# Designing a minibinder against a DUF1993 protein from Diaporthe

The site on this DUF1993 domain-containing protein from Diaporthe posed a mixed chemical problem. Its helices presented aromatic rings interspersed with acidic and basic groups, while neighbouring loops offered arginines and exposed backbone. A binder had to cover greasy surface while finding partners for the polar groups beside it.

Target sequence: MSPYTLADGTLPHVTAAVKVLSHLLDKVEQSTSPSPEALLNRRIHETMLPLSFQLHFATDLVVKLVARLEGVEPEDLGSWDTLKTVADARARVDAAAARLASADAAKIASRCDEIITYGRGRNNPPGQMKARDYVAGYSLPNIYFHVSTAYTILRKEGIEIGKMDYLTPFMAPYES

Starting binder, 65 residues: NEEIDRRIDETAAQIREILAKAETSPMTDEERARFERLRDEIIALPPASGGFTGDDEEFLAQLFW

Folding the sequences together gives this model.
């Protein structure tokens, strides 16, 4: 029996997060009122960012996570201002999924104690954490926040989804 | 681009000022309209080149709570 690794504690979970995003986009694409593009602009609160930005942040965080755990430069999937249509959002989610499919689990496992440098926003110096701490204390919680917010925006707008639409992709790799 | 960076910093400062006042009293309709214009303006600006590890997106997430 192989030991449990950082890759085991990371890759199935971010893969599930991206599958949730893809499923949520299926629902967006099927919506007629509100229209799909109107949904991309909906938000929970005036001081929060809309669905398009939640999708951008979640996918950007996934790509940065995998690259940083592998010790390589993250791919640039484009900035937040490139998600104008549902087709743009679909392409972005598909690109994140493709990056995950290429992830080097053995390399990620071997680097669990390496120092990850990550940004803390403009005008702040970068932060540093061990890879295992970066995953647990920053990356996964942040990804879950944006995926959950995307779910919540859609639920608020009347899209017919429930908690299992979020949770099922996370359970699937572990259920018999 | 330095001009885009300056506009981001100036817009963010105005957003922070409105949000700081809002901690002690609700936004007026005028303040809310101004906040919404500033919010839309800053998210329409392209990300600055040369930011720390590509974290201009995190800057927006930190600005909007």

All structures and binding effects described here were computed, and none was measured in a laboratory. Each variant was built from, and compared with, the best design up to that point, called the incumbent.

## 1. F52->M

F52->M, in a binder loop, was predicted to be neutral, so the starting design remained the incumbent. The phenylalanine had no consistent partner, and the methionine only grazed target G119. Binder P47 also lost its packing on target W80. In this pose, position 52 seemed to contribute little with either side chain.

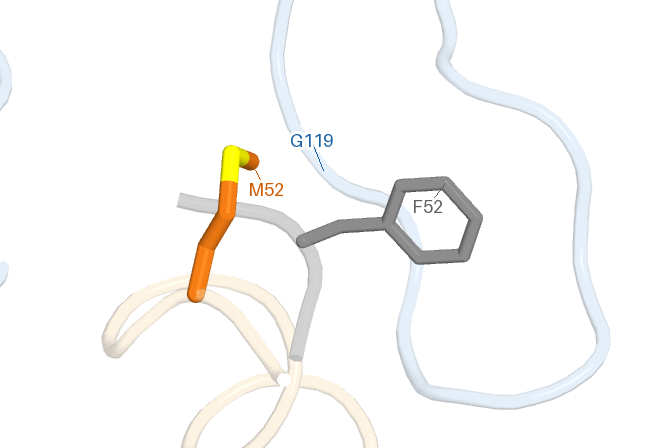
F52->M near target G119, with the old binder overlaid on the new pose; in the close-ups the old side chain is gray, the new one orange and target residues blue. Throughout, dashed lines are the polar contacts of just the one model drawn; some don't hold up in repeat predictions, and the text doesn't count them.

## 2. P47->K + W65->I

P47->K + W65->I gave a predicted gain and became the incumbent. In binder helix 2, the proline had rested on target S79 and W80; the lysine lay against target D81, though near the like charge of K84. At the binder's C-terminus, the tryptophan had only brushed target T47 and M48, whereas isoleucine packed against M48 and F145, a plausible home for a compact hydrophobe.

The pose also shifted. Binder F52 reached target D81, and binder D55 traded its salt bridges with target K64 and R68 for packing on G121 and a backbone hydrogen bond with R122. Binder I43 left target F53. Neither replacement could be credited alone.

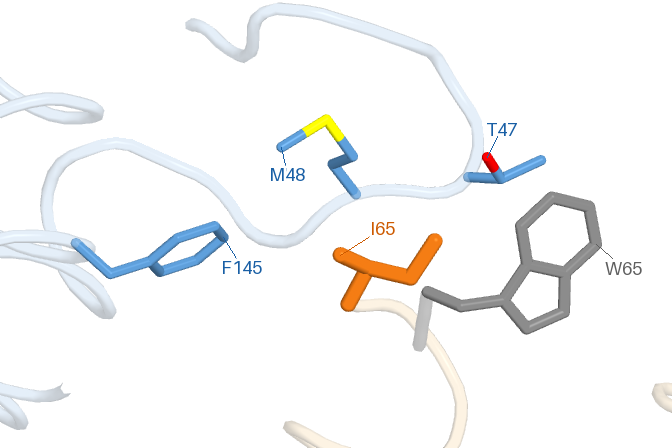
W65->I with target T47, M48 and F145.

## 3. F35->W

F35->W was predicted to be deleterious and was dropped. The phenylalanine, in binder helix 2, had packed against target T47, and the variant could not be placed reliably on the target. The larger indole may not have fitted the space beside that loop.

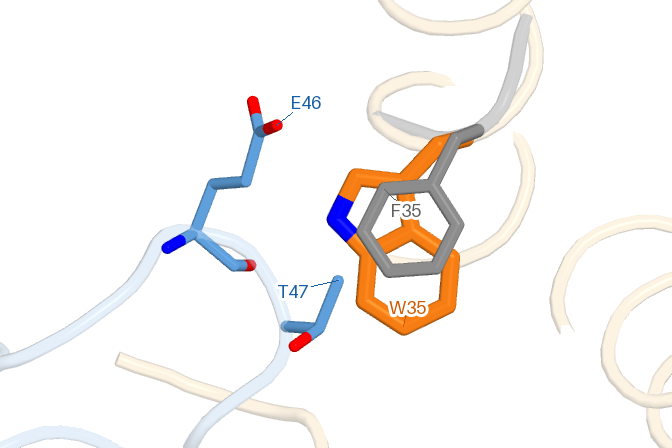
F35->W near target E46 and T47, with the variant overlaid on the earlier design's pose.

## 4. R32->M

A predicted loss followed R32->M in binder helix 2. The arginine had both lain against target E46 and formed a salt bridge with it; methionine kept only the packing. Binder K47 gained a salt bridge to target D81, while binder F64 lost touch with target T47. The result suggested that the positive charge at position 32 mattered beyond the chain carrying it.

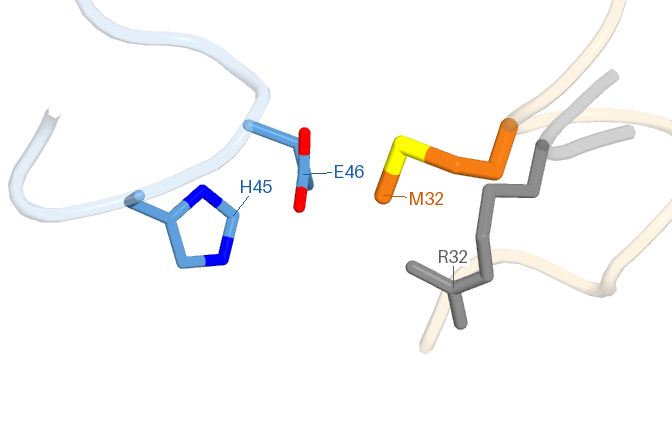
R32->M with target H45 and E46.

## 5. L60->N + I65->H

L60->N + I65->H was predicted to be deleterious, and its binding mode was uncertain. L60, in binder helix 3, had covered target W80, and binder I65 had sat against target M48 and F145. Both replacements put polar groups where hydrophobic ones had met, a likely cost that could not be divided between them.

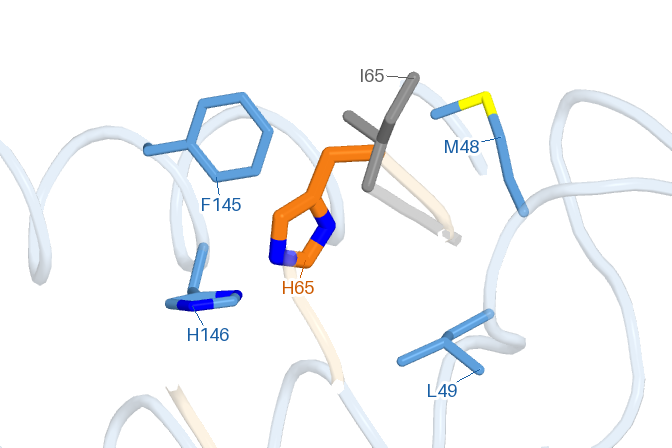
I65->H with target M48, L49, F145 and H146.

## 6. D5->H + R39->V

D5->H + R39->V brought a large predicted loss, with no trustworthy pose. D5, in binder helix 1, had formed a salt bridge with target R122. R39, in helix 2, had hydrogen-bonded to the backbone of target E46, despite lying near the positive target R43. Histidine lacks the negative charge and valine has no side-chain donor, so either could have been responsible.

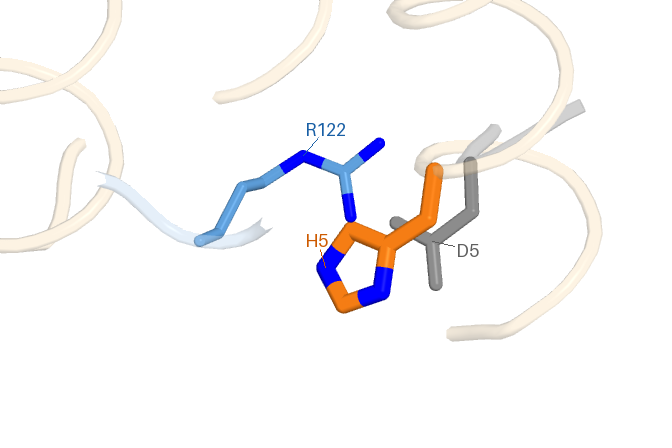
D5->H beside target R122.

## 7. D56->F + E57->Q

For D56->F + E57->Q the prediction was a loss, and the pose was left in doubt. Both positions lay in binder helix 3. D56 had paired with target R122, while E57 had packed against target H56, F57 and S79 and hydrogen-bonded to H56 and the backbone of W80. Removing these acids should have eased repulsion from target D60, but that apparently did not make up for the polar contacts put at risk.

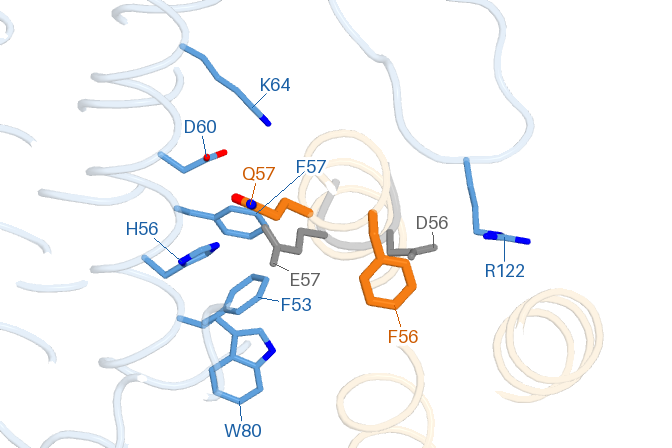
D56->F + E57->Q among target F53, H56, F57, D60, W80 and R122.

## 8. F52->M

F52->M, now made on the incumbent from variant 2, was predicted to be beneficial and was carried forward. Here the phenylalanine had packed on target S79 and D81, while the methionine merely skimmed target R122. Binder E58 gained packing on target F57, and binder D56 lost its salt bridge to R122. These contacts did not clearly explain the gain, but the contrast with variant 1 suggested that a replacement's value depended on the design around it.

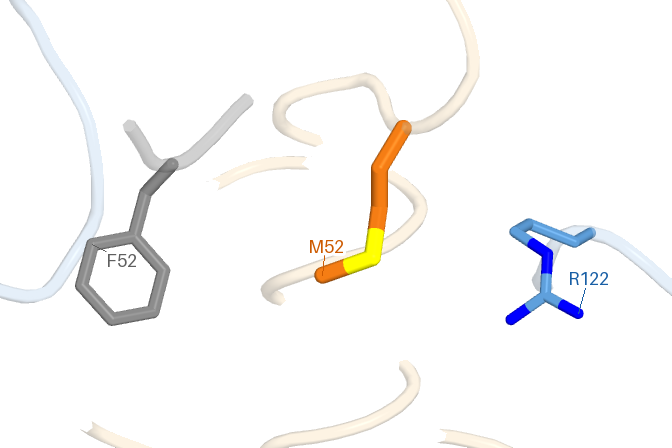
F52->M near target R122, with the old binder overlaid on the new pose.

## 9. F35->N

F35->N was predicted to be strongly deleterious and yielded no dependable pose. A small polar amide replaced the ring that had rested on target T47. Together with variant 3, this implied that binder position 35 needed a nonpolar group of about phenylalanine's size, perhaps to support the binder's own fold as well.

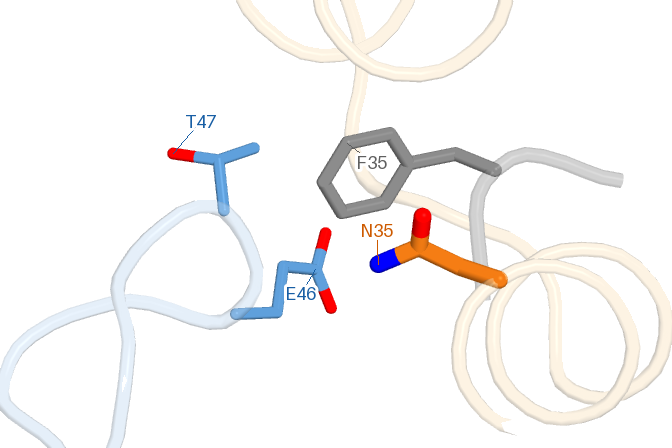
F35->N with target E46 and T47.

## 10. D5->P

D5->P produced a predicted loss. In this incumbent the aspartate simply packed on target R122, and proline did the same. Binder I42 gained contact with target W80, while binder E58 came off target F57. Proline may have disturbed helix 1, and, like the histidine in variant 6, it removed a negative charge from beside the arginine.

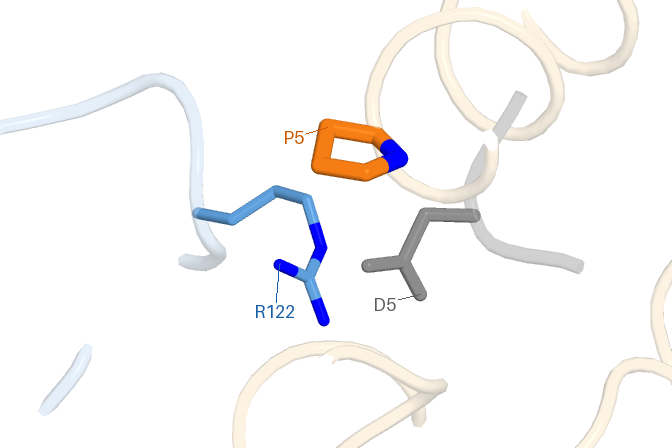
D5->P beside target R122.

## 11. I43->Q

The replacement I43->Q, in binder helix 2, was predicted to be deleterious. Isoleucine had packed against both F53 and W80 of the target, but glutamine reached only F53. Binder D56 recovered its salt bridge to target R122, and binder E58 lost its contact with target F57. A polar amide was probably a poorer cover for these aromatic rings than a branched hydrocarbon.

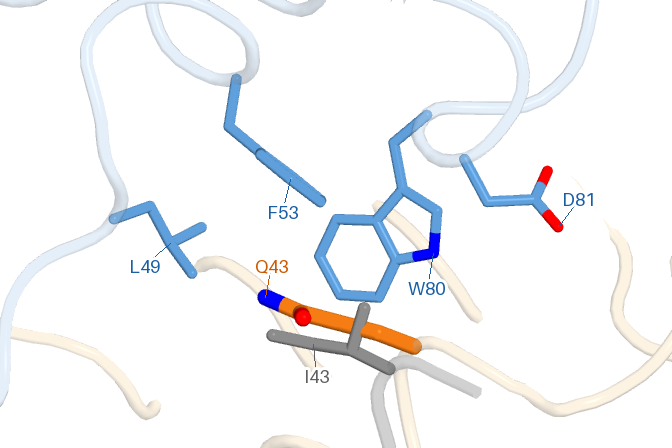
I43->Q with target L49, F53, W80 and D81.

## 12. E57->I

A large predicted loss came with E57->I. The glutamate had lain along target S79 and W80 and hydrogen-bonded to the W80 backbone. Isoleucine packed on target H56 and F57 instead, without that bond, and binder E58 again left target F57. Despite its aromatic surroundings, this position appeared to need a polar anchor. Variant 7 was consistent with a preference for the carboxylate, though it did not isolate one.

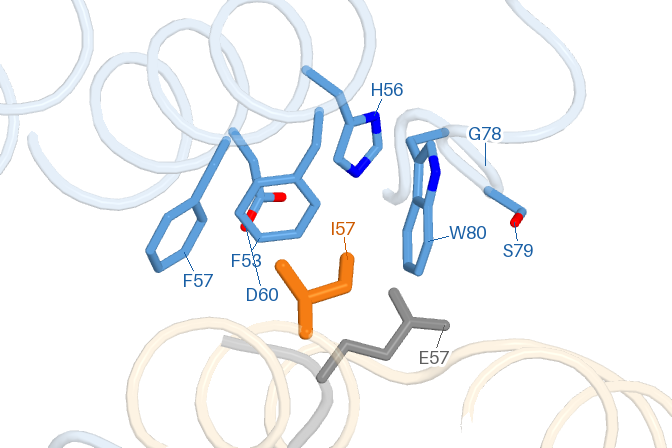
E57->I among target F53, H56, F57, D60, S79 and W80.

## 13. R39->S + D55->H

R39->S + D55->H was predicted to be strongly deleterious, and no reliable pose emerged. In this incumbent, D55 of binder helix 3 again formed salt bridges with target K64 and R68, besides packing on G119 and hydrogen-bonding to its backbone. Histidine could not supply that charge, and serine was probably too short to reach the target E46 backbone as binder R39 had. Their separate effects were unknown.

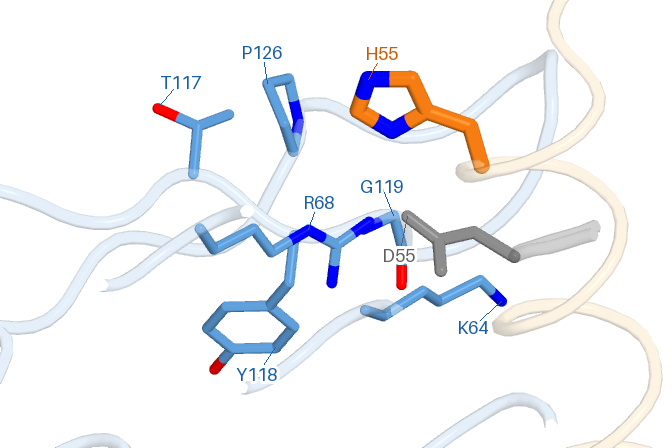
D55->H with target K64, R68, Y118 and G119.

## 14. D55->E + F59->V

D55->E + F59->V resulted in a predicted loss. The longer acid kept the salt bridge to target R68 and the packing on G119, but lost the K64 pairing and the backbone hydrogen bond. In the same helix, valine touched target R120 but not G121, where phenylalanine had covered both. Binder E58 also came near the like charge of target D60. Side-chain length may have mattered at either position.

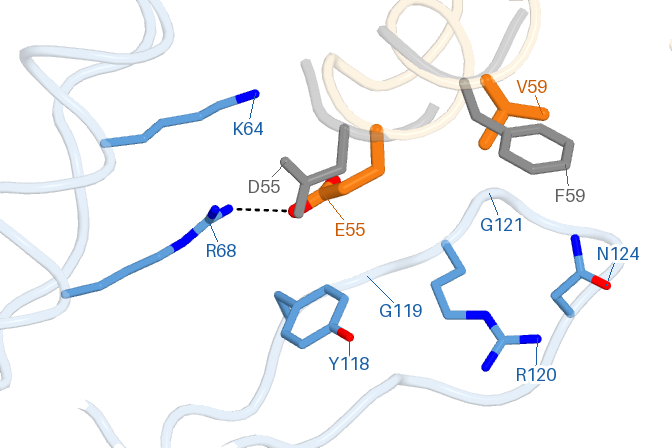
D55->E + F59->V with target K64, R68, G119, R120 and G121.

## 15. R39->W + D55->Y

With R39->W + D55->Y the predicted loss was large, and the binder's placement was uncertain. Bulky aromatics replaced the arginine that had bonded to the target E46 backbone and the aspartate that had engaged target K64, R68 and G119. Lost polar contacts or crowding could have explained it, with neither replacement tested alone.

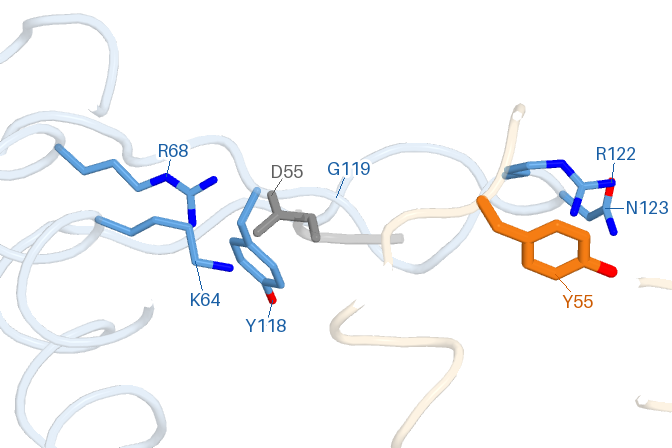
D55->Y near target K64, R68, G119 and R122, with the variant overlaid on the earlier design's pose.

## 16. D9->W + I43->R

D9->W + I43->R was predicted to be highly deleterious, leaving no credible pose. D9, in binder helix 1, had made a salt bridge with target R122 and a hydrogen bond to N123. Tryptophan removed that acid, while arginine brought charge to where binder I43 had met target F53 and W80. The second change echoed variant 11, although the first may also have contributed.

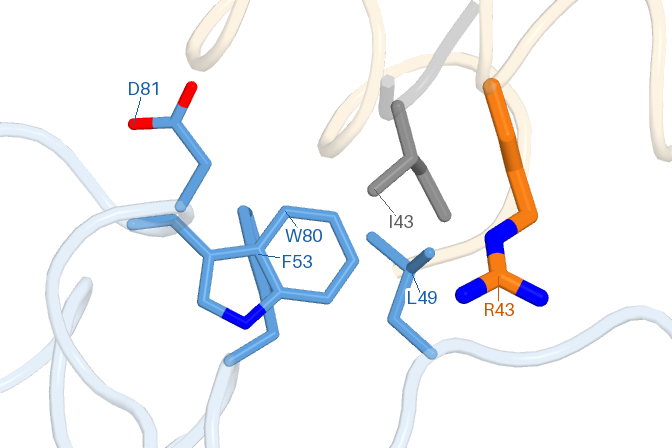
I43->R with target L49, F53, W80 and D81.

## 17. P46->I

P46->I gave a large predicted gain and became the incumbent. Neither residue at this position in binder helix 2 made a lasting contact with the target. Elsewhere, binder M52 settled against target S79 and D81, and the salt bridge to target R122 was lost by binder D9 and regained by D56. The benefit was presumably indirect: replacing proline restores a backbone NH, which may have steadied the helix and repositioned the following loop.

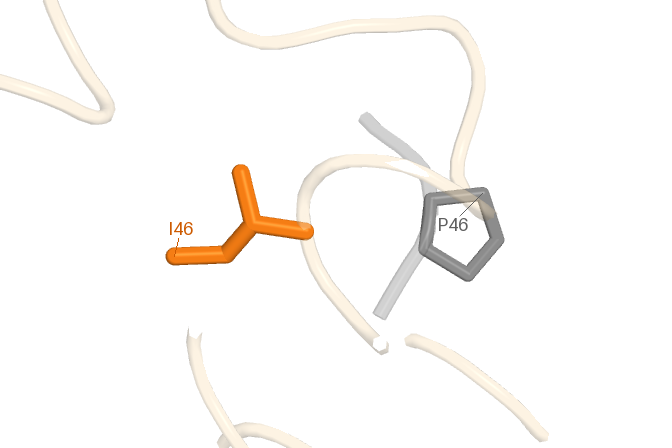
P46->I, with the old binder overlaid on the new pose and no target residue close enough to draw.

## 18. L19->K

L19->K, in binder helix 1, was predicted to be deleterious and was not kept. Leucine had packed against target T47, whereas lysine found no stable partner. Binder F64 gained contact with target M48, but binder M52 lost target S79. A charged side chain seemed ill suited to the nonpolar cluster around target T47.

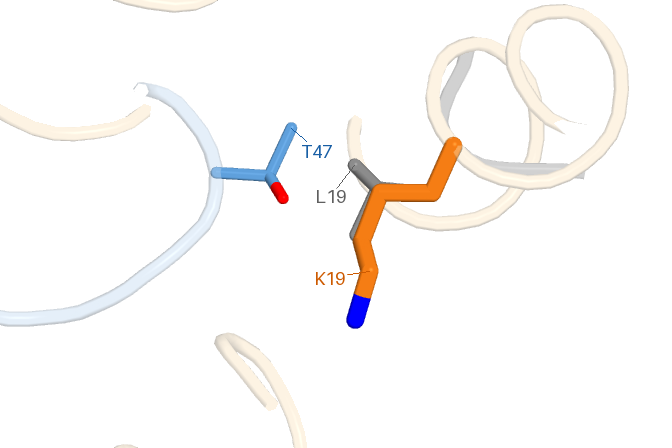
L19->K beside target T47.

## The final design

The best design was variant 17, carrying P46->I + P47->K + F52->M + W65->I. It showed a large predicted gain over the start, and its interface was modelled with confidence.

Final sequence: NEEIDRRIDETAAQIREILAKAETSPMTDEERARFERLRDEIIALIKASGGMTGDDEEFLAQLFI

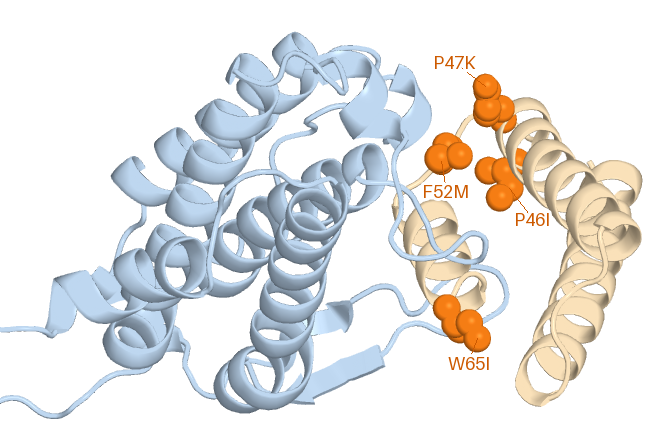
The final complex, with the target in pale blue, the binder in pale orange and side chains that differ from the start as orange spheres.

## What the target wants from a binder

The predictions favored hydrophobic cover in two places: binder I43, L60 and A61 over the target's F53, F57 and W80, and binder L19, F35 and F64 around target T47. Polar replacements at 19, 35 and 43 brought predicted losses, as did a larger ring at 35.

They also favored specific polar partners. Binder R32 paired with target E46, and binder E57 hydrogen-bonded to target H56 and the W80 backbone, so these positions were best left basic and acidic, respectively. Binder D5, D9, D55 and D56 engaged the target's G121–N123 loop, and binder R39 held the target E46 backbone. Every variant that altered those residues was a predicted loss, although most carried two replacements, which left individual roles uncertain.

Room for improvement lay at the end of helix 2 and in the binder's loops. The predictions favored isoleucine over proline at 46, lysine at 47 together with isoleucine at 65, and methionine at 52 once that pair was in place. They argued against putting proline in helix 1 at position 5, or trading the polar anchors for hydrophobic bulk.